Mutations in a nanobody designed against a Slackia protein

The target was a predicted DNA-binding protein with a PD1-like DNA-binding motif, from Slackia heliotrinireducens.

Target sequence: MQYRREGDRILIRVDKDEEIVQTILDVCRKEAVRGGVFVGIGGCDWANVGSYVPEKGTFKDHEVAGVLEMVSLNGNVTEEDGELAVHAHVAFSSFEGDACTTVAGHLLSAHVCFTAEILLTVTGPIGKVLDPRAGIMVWDL

Starting nanobody, numbered sequentially along the chain: QVQLVETGGGLVQPGGSLRLSCTASGFTFSDKGMTWYRQAPGKQRELVAVIFSDSGSTNYTDSVRGRFTISRDNTKNMVYLQMNSLKPEDTAVYYCNVAGKNSWGQGTQVTVSS

Co-folded model of the target and the binder:
Amino acid sequence: MQYRREGDRILIRVDKDEEIVQTILDVCRKEAVRGGVFVGIGGCDWANVGSYVPEKGTFKDHEVAGVLEMVSLNGNVTEEDGELAVHAHVAFSSFEGDACTTVAGHLLSAHVCFTAEILLTVTGPIGKVLDPRAGIMVWDL
Amino acid sequence: QVQLVETGGGLVQPGGSLRLSCTASGFTFSDKGMTWYRQAPGKQRELVAVIFSDSGSTNYTDSVRGRFTISRDNTKNMVYLQMNSLKPEDTAVYYCNVAGKNSWGQGTQVTVSS
């Protein structure tokens, strides 16, 4: 991977055989980032995507594989109990014969087969707090 | 707290085999996909193999496909990497990880040298 920081903006290139989520975390550790948001595009060949399972109240992972156009990557970096965490949503498109299919969800990991290009906008630290109305962890603003 | 302990590394000749093991704790192991990474000196960490929790399916980076096999034992909270037909370019520190977590063990060194 290569990255360049320009003030509060960090340009990140994820290279072939690297993993997107861990690359974002690695840059955040190197640059002492404790809060931020990111967007990106890229090309992957397999990914671990999470889908929410209401009956379990949690996410279950599943495979997405093929020549995957990562048409959307959006997410944030937060600090939870002193540890950095990435929360990312992704959309992949691919062709199956003549049909174009799209799979979207929580990105847990993605294996880059060409490149991924990410802009990280650095903020001050972003913590999390339980919202009892929604029953989920939300930004502590 | 997620804890990961890698074992089974060592020195092996080209064409040899090793079996890596990873013991995991601090999360519900059977609900999570598990991943092996490696890092060669002076290089970025690369993703090697994954075993998914939903179907138990597996995937591999191209350079190890057909030579390495990832597997898991949910009763022991263990993930394995069977490495066959080892090459000098497989020389690295190997790490296991749970997908989406920022927790790493110390890794285990694999050295393939004649």

All structures and effects on binding described here were computed, and none was measured.

The first variant changed nanobody aspartate 31 to threonine, at a CDR1 position that grazed target Asp61. Predicted affinity was essentially unchanged, and the starting design remained the template for further mutations. Thr31 only brushed target Phe59, Lys60 and Asp61, suggesting that neither side chain contributed much in this setting.

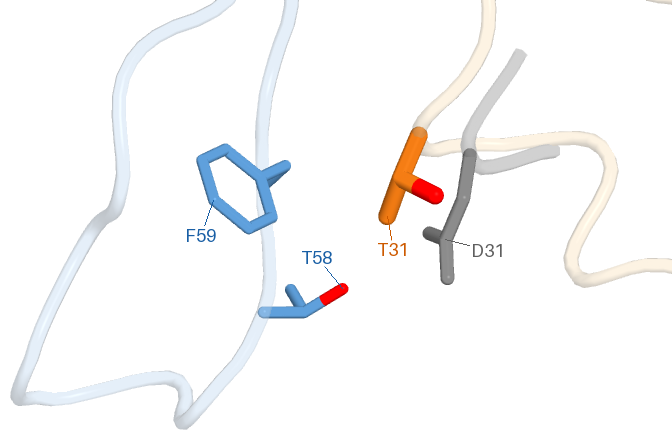
Aspartate 31 to threonine near target Thr58 and Phe59, with the old side chain gray, the new one orange and target residues blue. In every panel, a dashed line is a polar contact in that particular model; some don't hold up in repeat predictions, and the text doesn't count them.

Next, CDR1 lysine 32, also in slight contact with target Asp61, was changed to tyrosine. This variant scored far above the template and replaced it. Tyr32 hydrogen-bonded to target Thr58, while nanobody Asp31 gained a salt bridge to target Lys56 and nanobody Phe52 settled against target Asp61. The gain may have come from these contacts or from removing a positive charge near target Lys56 and Lys60.

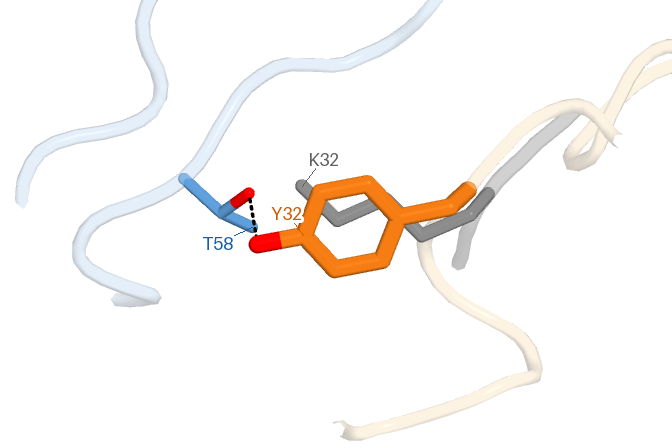
Lysine 32 to tyrosine, with target Thr58.

Aspartate 31 to arginine was then paired with serine 57 to lysine in CDR2. Besides its salt bridge, Asp31 had rested against target Thr58, and Ser57 had hydrogen-bonded to target Glu63. The pair was predicted to weaken binding. Arg31 bonded to the backbone of target Lys56, and Lys57 formed a salt bridge with Glu63. Reversing the charge beside Lys56 may have outweighed the new pairing, though the mutations were not tested separately.

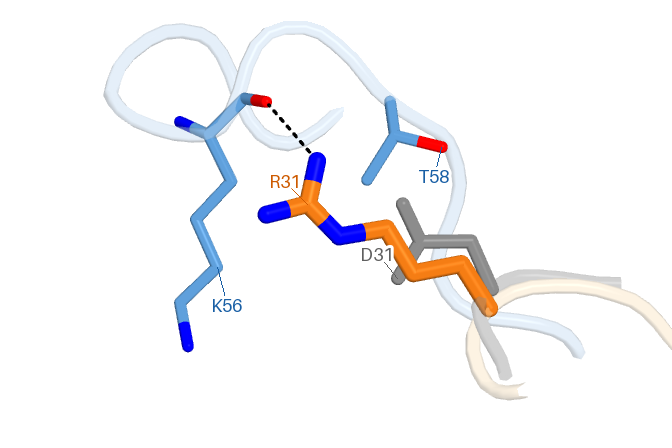
Aspartate 31 to arginine, with target Lys56 and Thr58.

Another variant combined aspartate 54 to valine with asparagine 59 to glycine, both in CDR2. Asp54 had formed a salt bridge with target Lys60, while Asn59 had lain against target Trp46 and hydrogen-bonded to Glu63. Predicted affinity decreased sharply. The nanobody could not be placed reliably on the target, so the loss of these polar side chains was only a plausible cause.

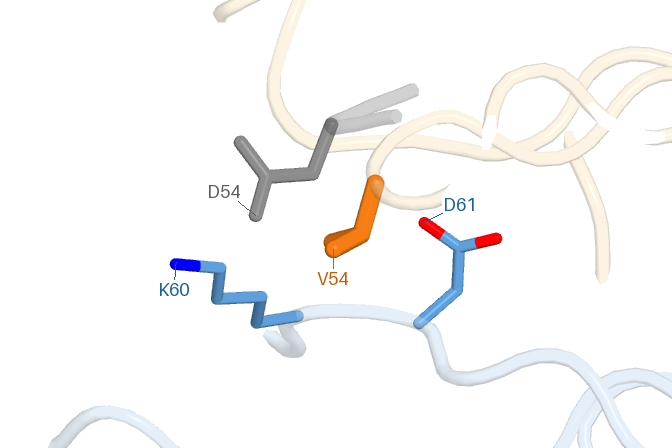
Aspartate 54 to valine, with target Lys60 and Asp61.

Phenylalanine 52 to glycine altered a CDR2 residue that lay across target Asn48, Asp61, His62 and Glu63. The result was a far poorer predicted binder, with no dependable model of the complex. The ring probably supplied a broad packing surface that glycine could not replace.

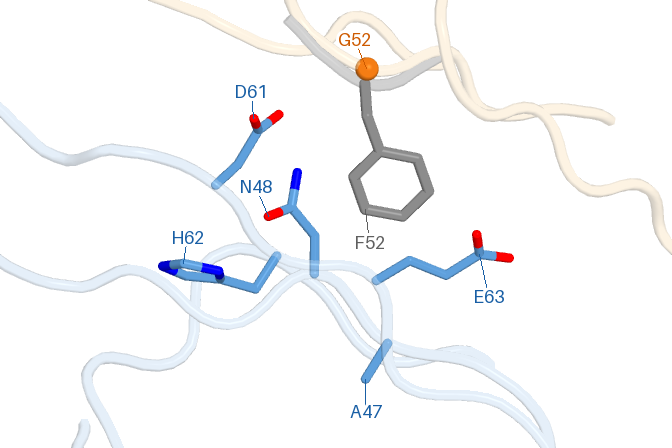
Phenylalanine 52 to glycine, overlaid on the template's pose, with target Ala47, Asn48, Asp61, His62 and Glu63.

In CDR3, asparagine 97 to glutamine accompanied asparagine 102 to tryptophan. Asn97 had just reached target Gln22, and Asn102 had touched target Leu25 and hydrogen-bonded to Arg29 and the Leu84 backbone. The variant scored far below the template. Its binding geometry was uncertain, but both side chains had grown, and either might have crowded the interface.

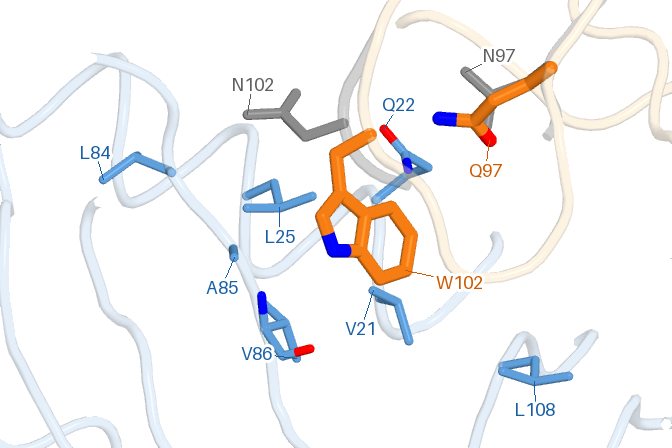
Asparagine 97 to glutamine and asparagine 102 to tryptophan, with target residues including Gln22, Leu25, Leu84 and Leu108.

CDR1 glycine 33, whose backbone hydrogen-bonded to target Asp61, was changed to asparagine. The mutation was expected to hurt greatly, and no trustworthy arrangement of the partners emerged. The position may have lacked room for a side chain or required a backbone shape that glycine adopts more easily.

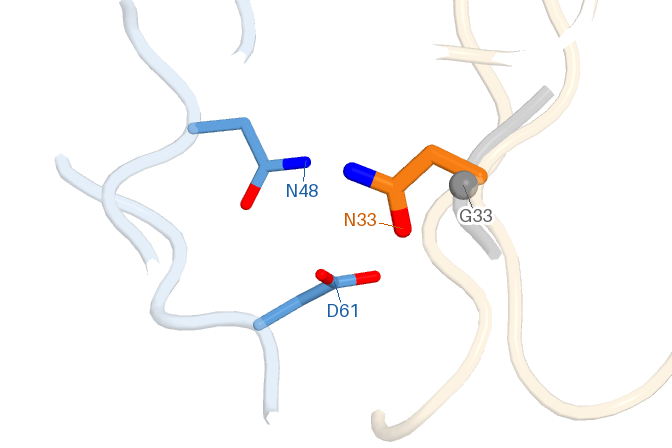
Glycine 33 to asparagine, with target Asn48 and Asp61.

Tyrosine 32 to lysine and aspartate 54 to lysine together replaced the nanobody's partners for target Thr58 and Lys60, respectively. Binding was predicted to weaken markedly, and the new contacts could not be assigned with confidence. The first mutation reversed an earlier gain, and both probably brought positive charge toward a target segment already bearing lysines.

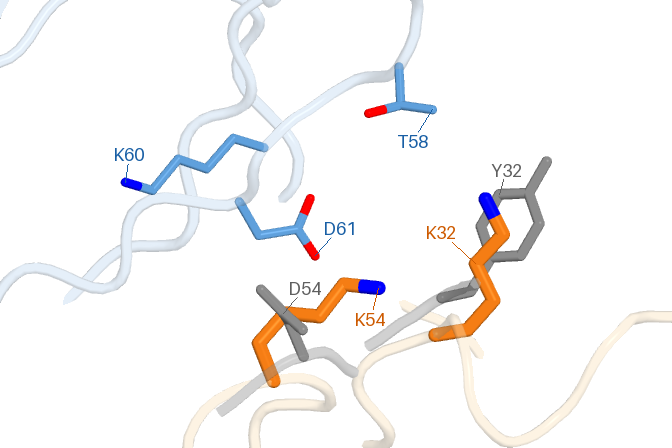
Tyrosine 32 to lysine and aspartate 54 to lysine, with target Thr58, Lys60 and Asp61.

Asparagine 59 to phenylalanine changed the CDR2 residue adjoining target Trp46 and Glu63. Predicted affinity decreased steeply, leaving the docking uncertain. An aromatic ring can pack against tryptophan, but this one could not keep the hydrogen bond to Glu63 and may have been too large.

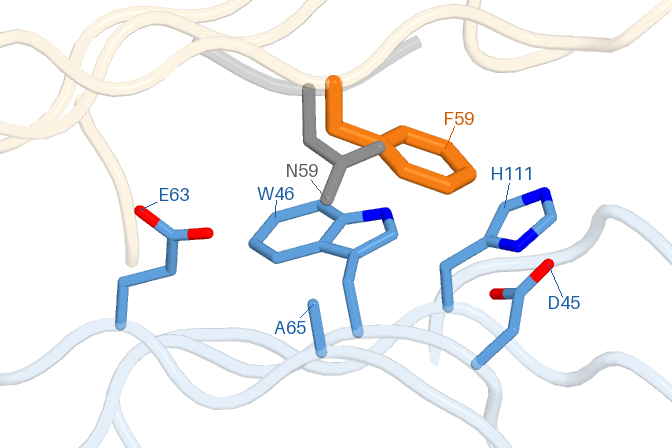
Asparagine 59 to phenylalanine, with target Asp45, Trp46, Glu63, Ala65 and His111.

Aspartate 54 to serine was combined with asparagine 102 to alanine. In the template, Asp54 paired with target Lys60, and Asn102 contacted target Leu25, Arg29 and Leu84. The variant was a better predicted binder and became the template. Ser54 stayed against Lys60 and hydrogen-bonded to the side chain and backbone of target Asp61. Ala102 still touched Leu25 and bonded to Arg29 through its own backbone. Nanobody Asn97 and Ser103 also gained hydrogen bonds to target Gln22 and Glu83, respectively. Smaller side chains may have let the loops settle more favorably, although neither mutation could be credited alone.

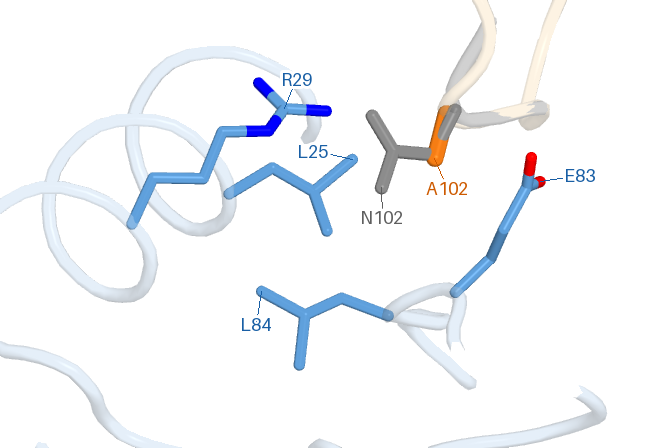
Asparagine 102 to alanine, with target Leu25, Arg29, Glu83 and Leu84.

Nanobody asparagine 59, still against target Trp46 and bonded to Glu63, was next changed to leucine. This scored far below the template. Leu59 preserved the packing but lost the hydrogen bond. Because leucine is close to asparagine in size, the result suggested that the polar amide mattered, consistent with the glycine and phenylalanine variants.

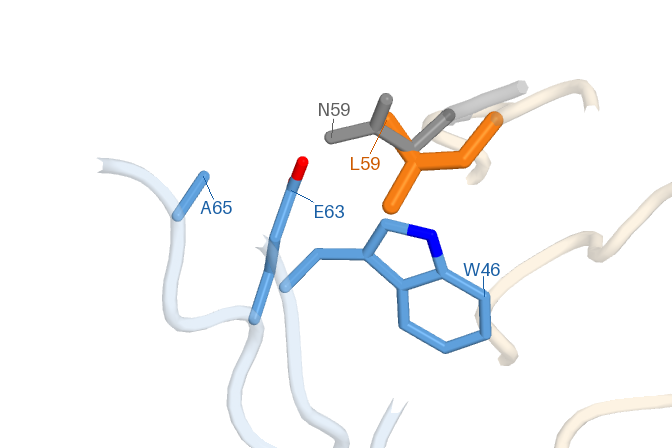
Asparagine 59 to leucine, with target Trp46, Glu63 and Ala65.

Tyrosine 32 to serine exchanged the CDR1 residue that hydrogen-bonded to target Thr58. The variant scored about level with the template, which kept its tyrosine. Ser32 merely skimmed target Asp61, and nanobody Asp31 no longer leaned on Thr58. The ring and its hydrogen bond thus appeared dispensable, and the earlier gain at this position probably owed more to removing lysine.

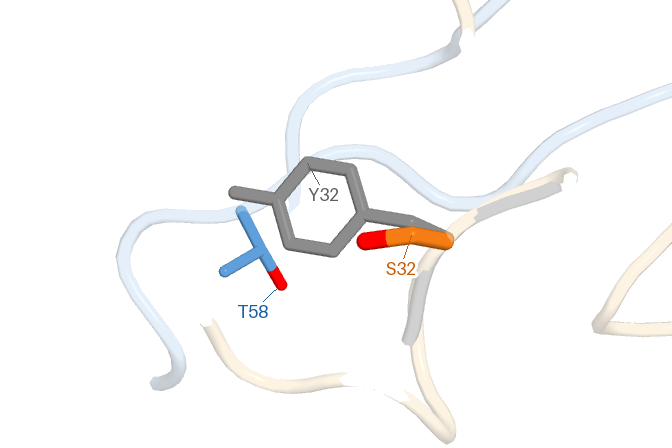
Tyrosine 32 to serine, with target Thr58.

CDR3 alanine 99, in marginal contact with target Asn48, Leu108 and Ser109, was changed to aspartate. Predicted affinity increased, and the mutation joined the template. Asp99 hydrogen-bonded to Asn48 and Ser109 and packed against Leu108, although nanobody Phe52 lost contact with target Ala47. The carboxylate apparently engaged polar groups to which a methyl group could offer little.

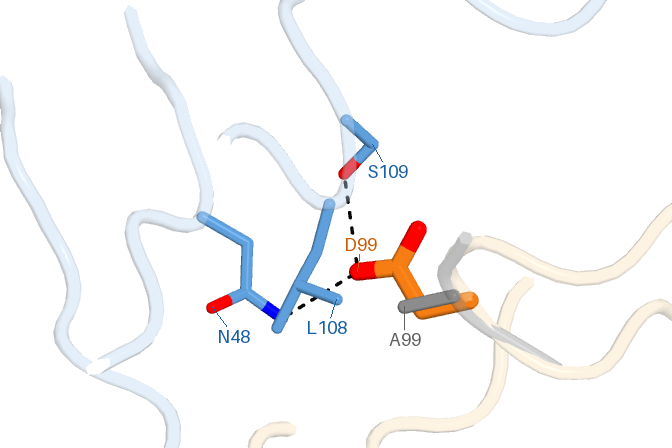
Alanine 99 to aspartate, with target Asn48, Leu108 and Ser109.

Serine 53 to isoleucine altered a CDR2 residue that held target Asp61 through both backbone and hydroxyl. The mutation was predicted to weaken binding greatly. Ile53 kept the backbone bond but set a hydrocarbon against the aspartate. Among other shifts, nanobody Asp31 lost its salt bridge to target Lys56. The missing hydroxyl and the added bulk probably both contributed.

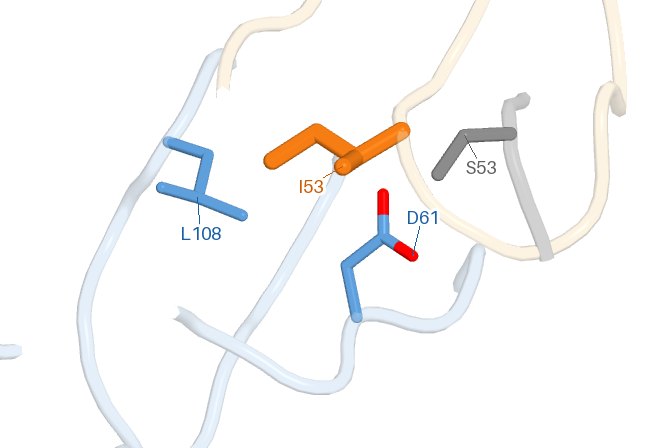
Serine 53 to isoleucine, with target Asp61 and Leu108.

The nanobody's own threonine 58, in CDR2 and scarcely touching target Glu63, was changed to glutamate. This was expected neither to help nor to hurt, and the template stood. Glu58 remained just as peripheral, which likely explained why its charge was tolerated.

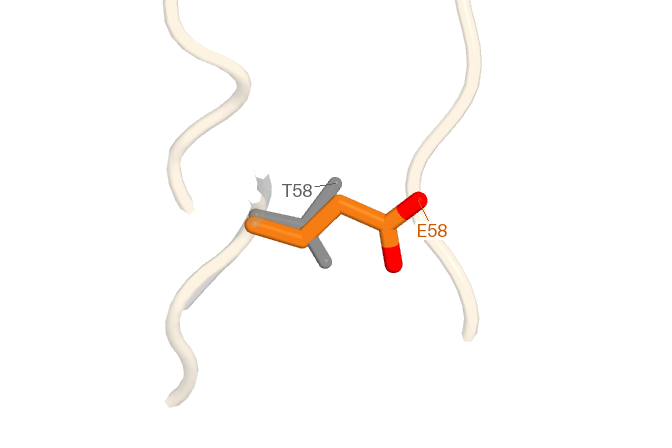
Nanobody threonine 58 to glutamate, with no target residue near enough to be drawn.

Valine 50 to arginine was paired with serine 53 to arginine in CDR2. Val50 had rested on target Trp46, and Ser53 had hydrogen-bonded to target Asp61. The variant was a much poorer predicted binder. Arg50 still touched Trp46 and bonded to target Ser109, while Arg53 formed a salt bridge with Asp61 and bonded to the backbone of target Phe59. However, nanobody Asp31 lost its salt bridge, and Ser54 lost its packing against target Lys60 and its backbone bond to Asp61. One or both arginines may have displaced contacts worth more than those they added.

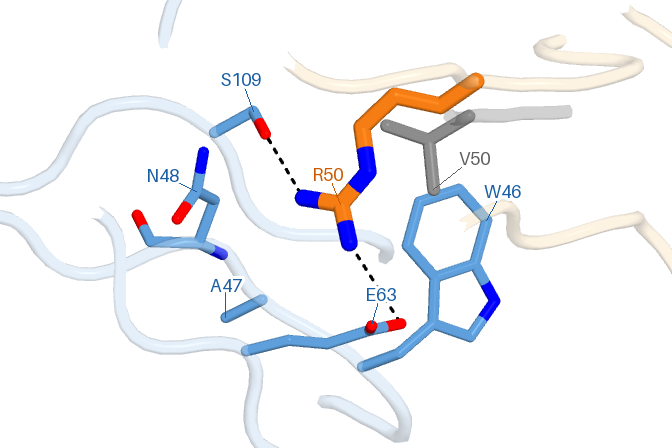
Valine 50 to arginine, with target Trp46, Ala47, Asn48, Glu63 and Ser109.

The best design carried lysine 32 to tyrosine, aspartate 54 to serine, alanine 99 to aspartate and asparagine 102 to alanine. It scored far above the starting nanobody, and its interface was predicted with confidence.

Final sequence: QVQLVETGGGLVQPGGSLRLSCTASGFTFSDYGMTWYRQAPGKQRELVAVIFSSSGSTNYTDSVRGRFTISRDNTKNMVYLQMNSLKPEDTAVYYCNVDGKASWGQGTQVTVSS

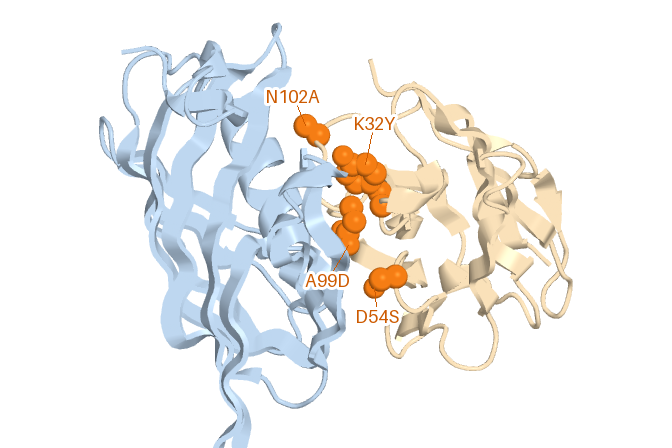
The final complex, with the target pale blue, the nanobody pale orange and side chains that differ from the start as orange spheres.

Overall, the predictions favored a nanobody that met target Asp61 and Glu63 with compact hydrogen-bonding residues: Gly33, Ser53 and Ser54 at the former, and Ser57 and Asn59 at the latter, with the ring of Phe52 lying across both. They preferred an uncharged residue to lysine at nanobody position 32, beside an Asp31 paired with target Lys56. In CDR3 they favored Asp99 facing target Asn48 and Ser109 and, in company with Ser54, a small residue at 102. Framework residues Tyr37, Leu47 and Trp104 also packed against the target, but their importance went untested. The predictions argued against adding positive charge near target Lys56 and Lys60, placing hydrophobic side chains at nanobody positions 53 or 59, and replacing Gly33 or stripping the ring from Phe52. Variants with bulky residues at 50 or 102 also fared poorly, though each carried a second mutation.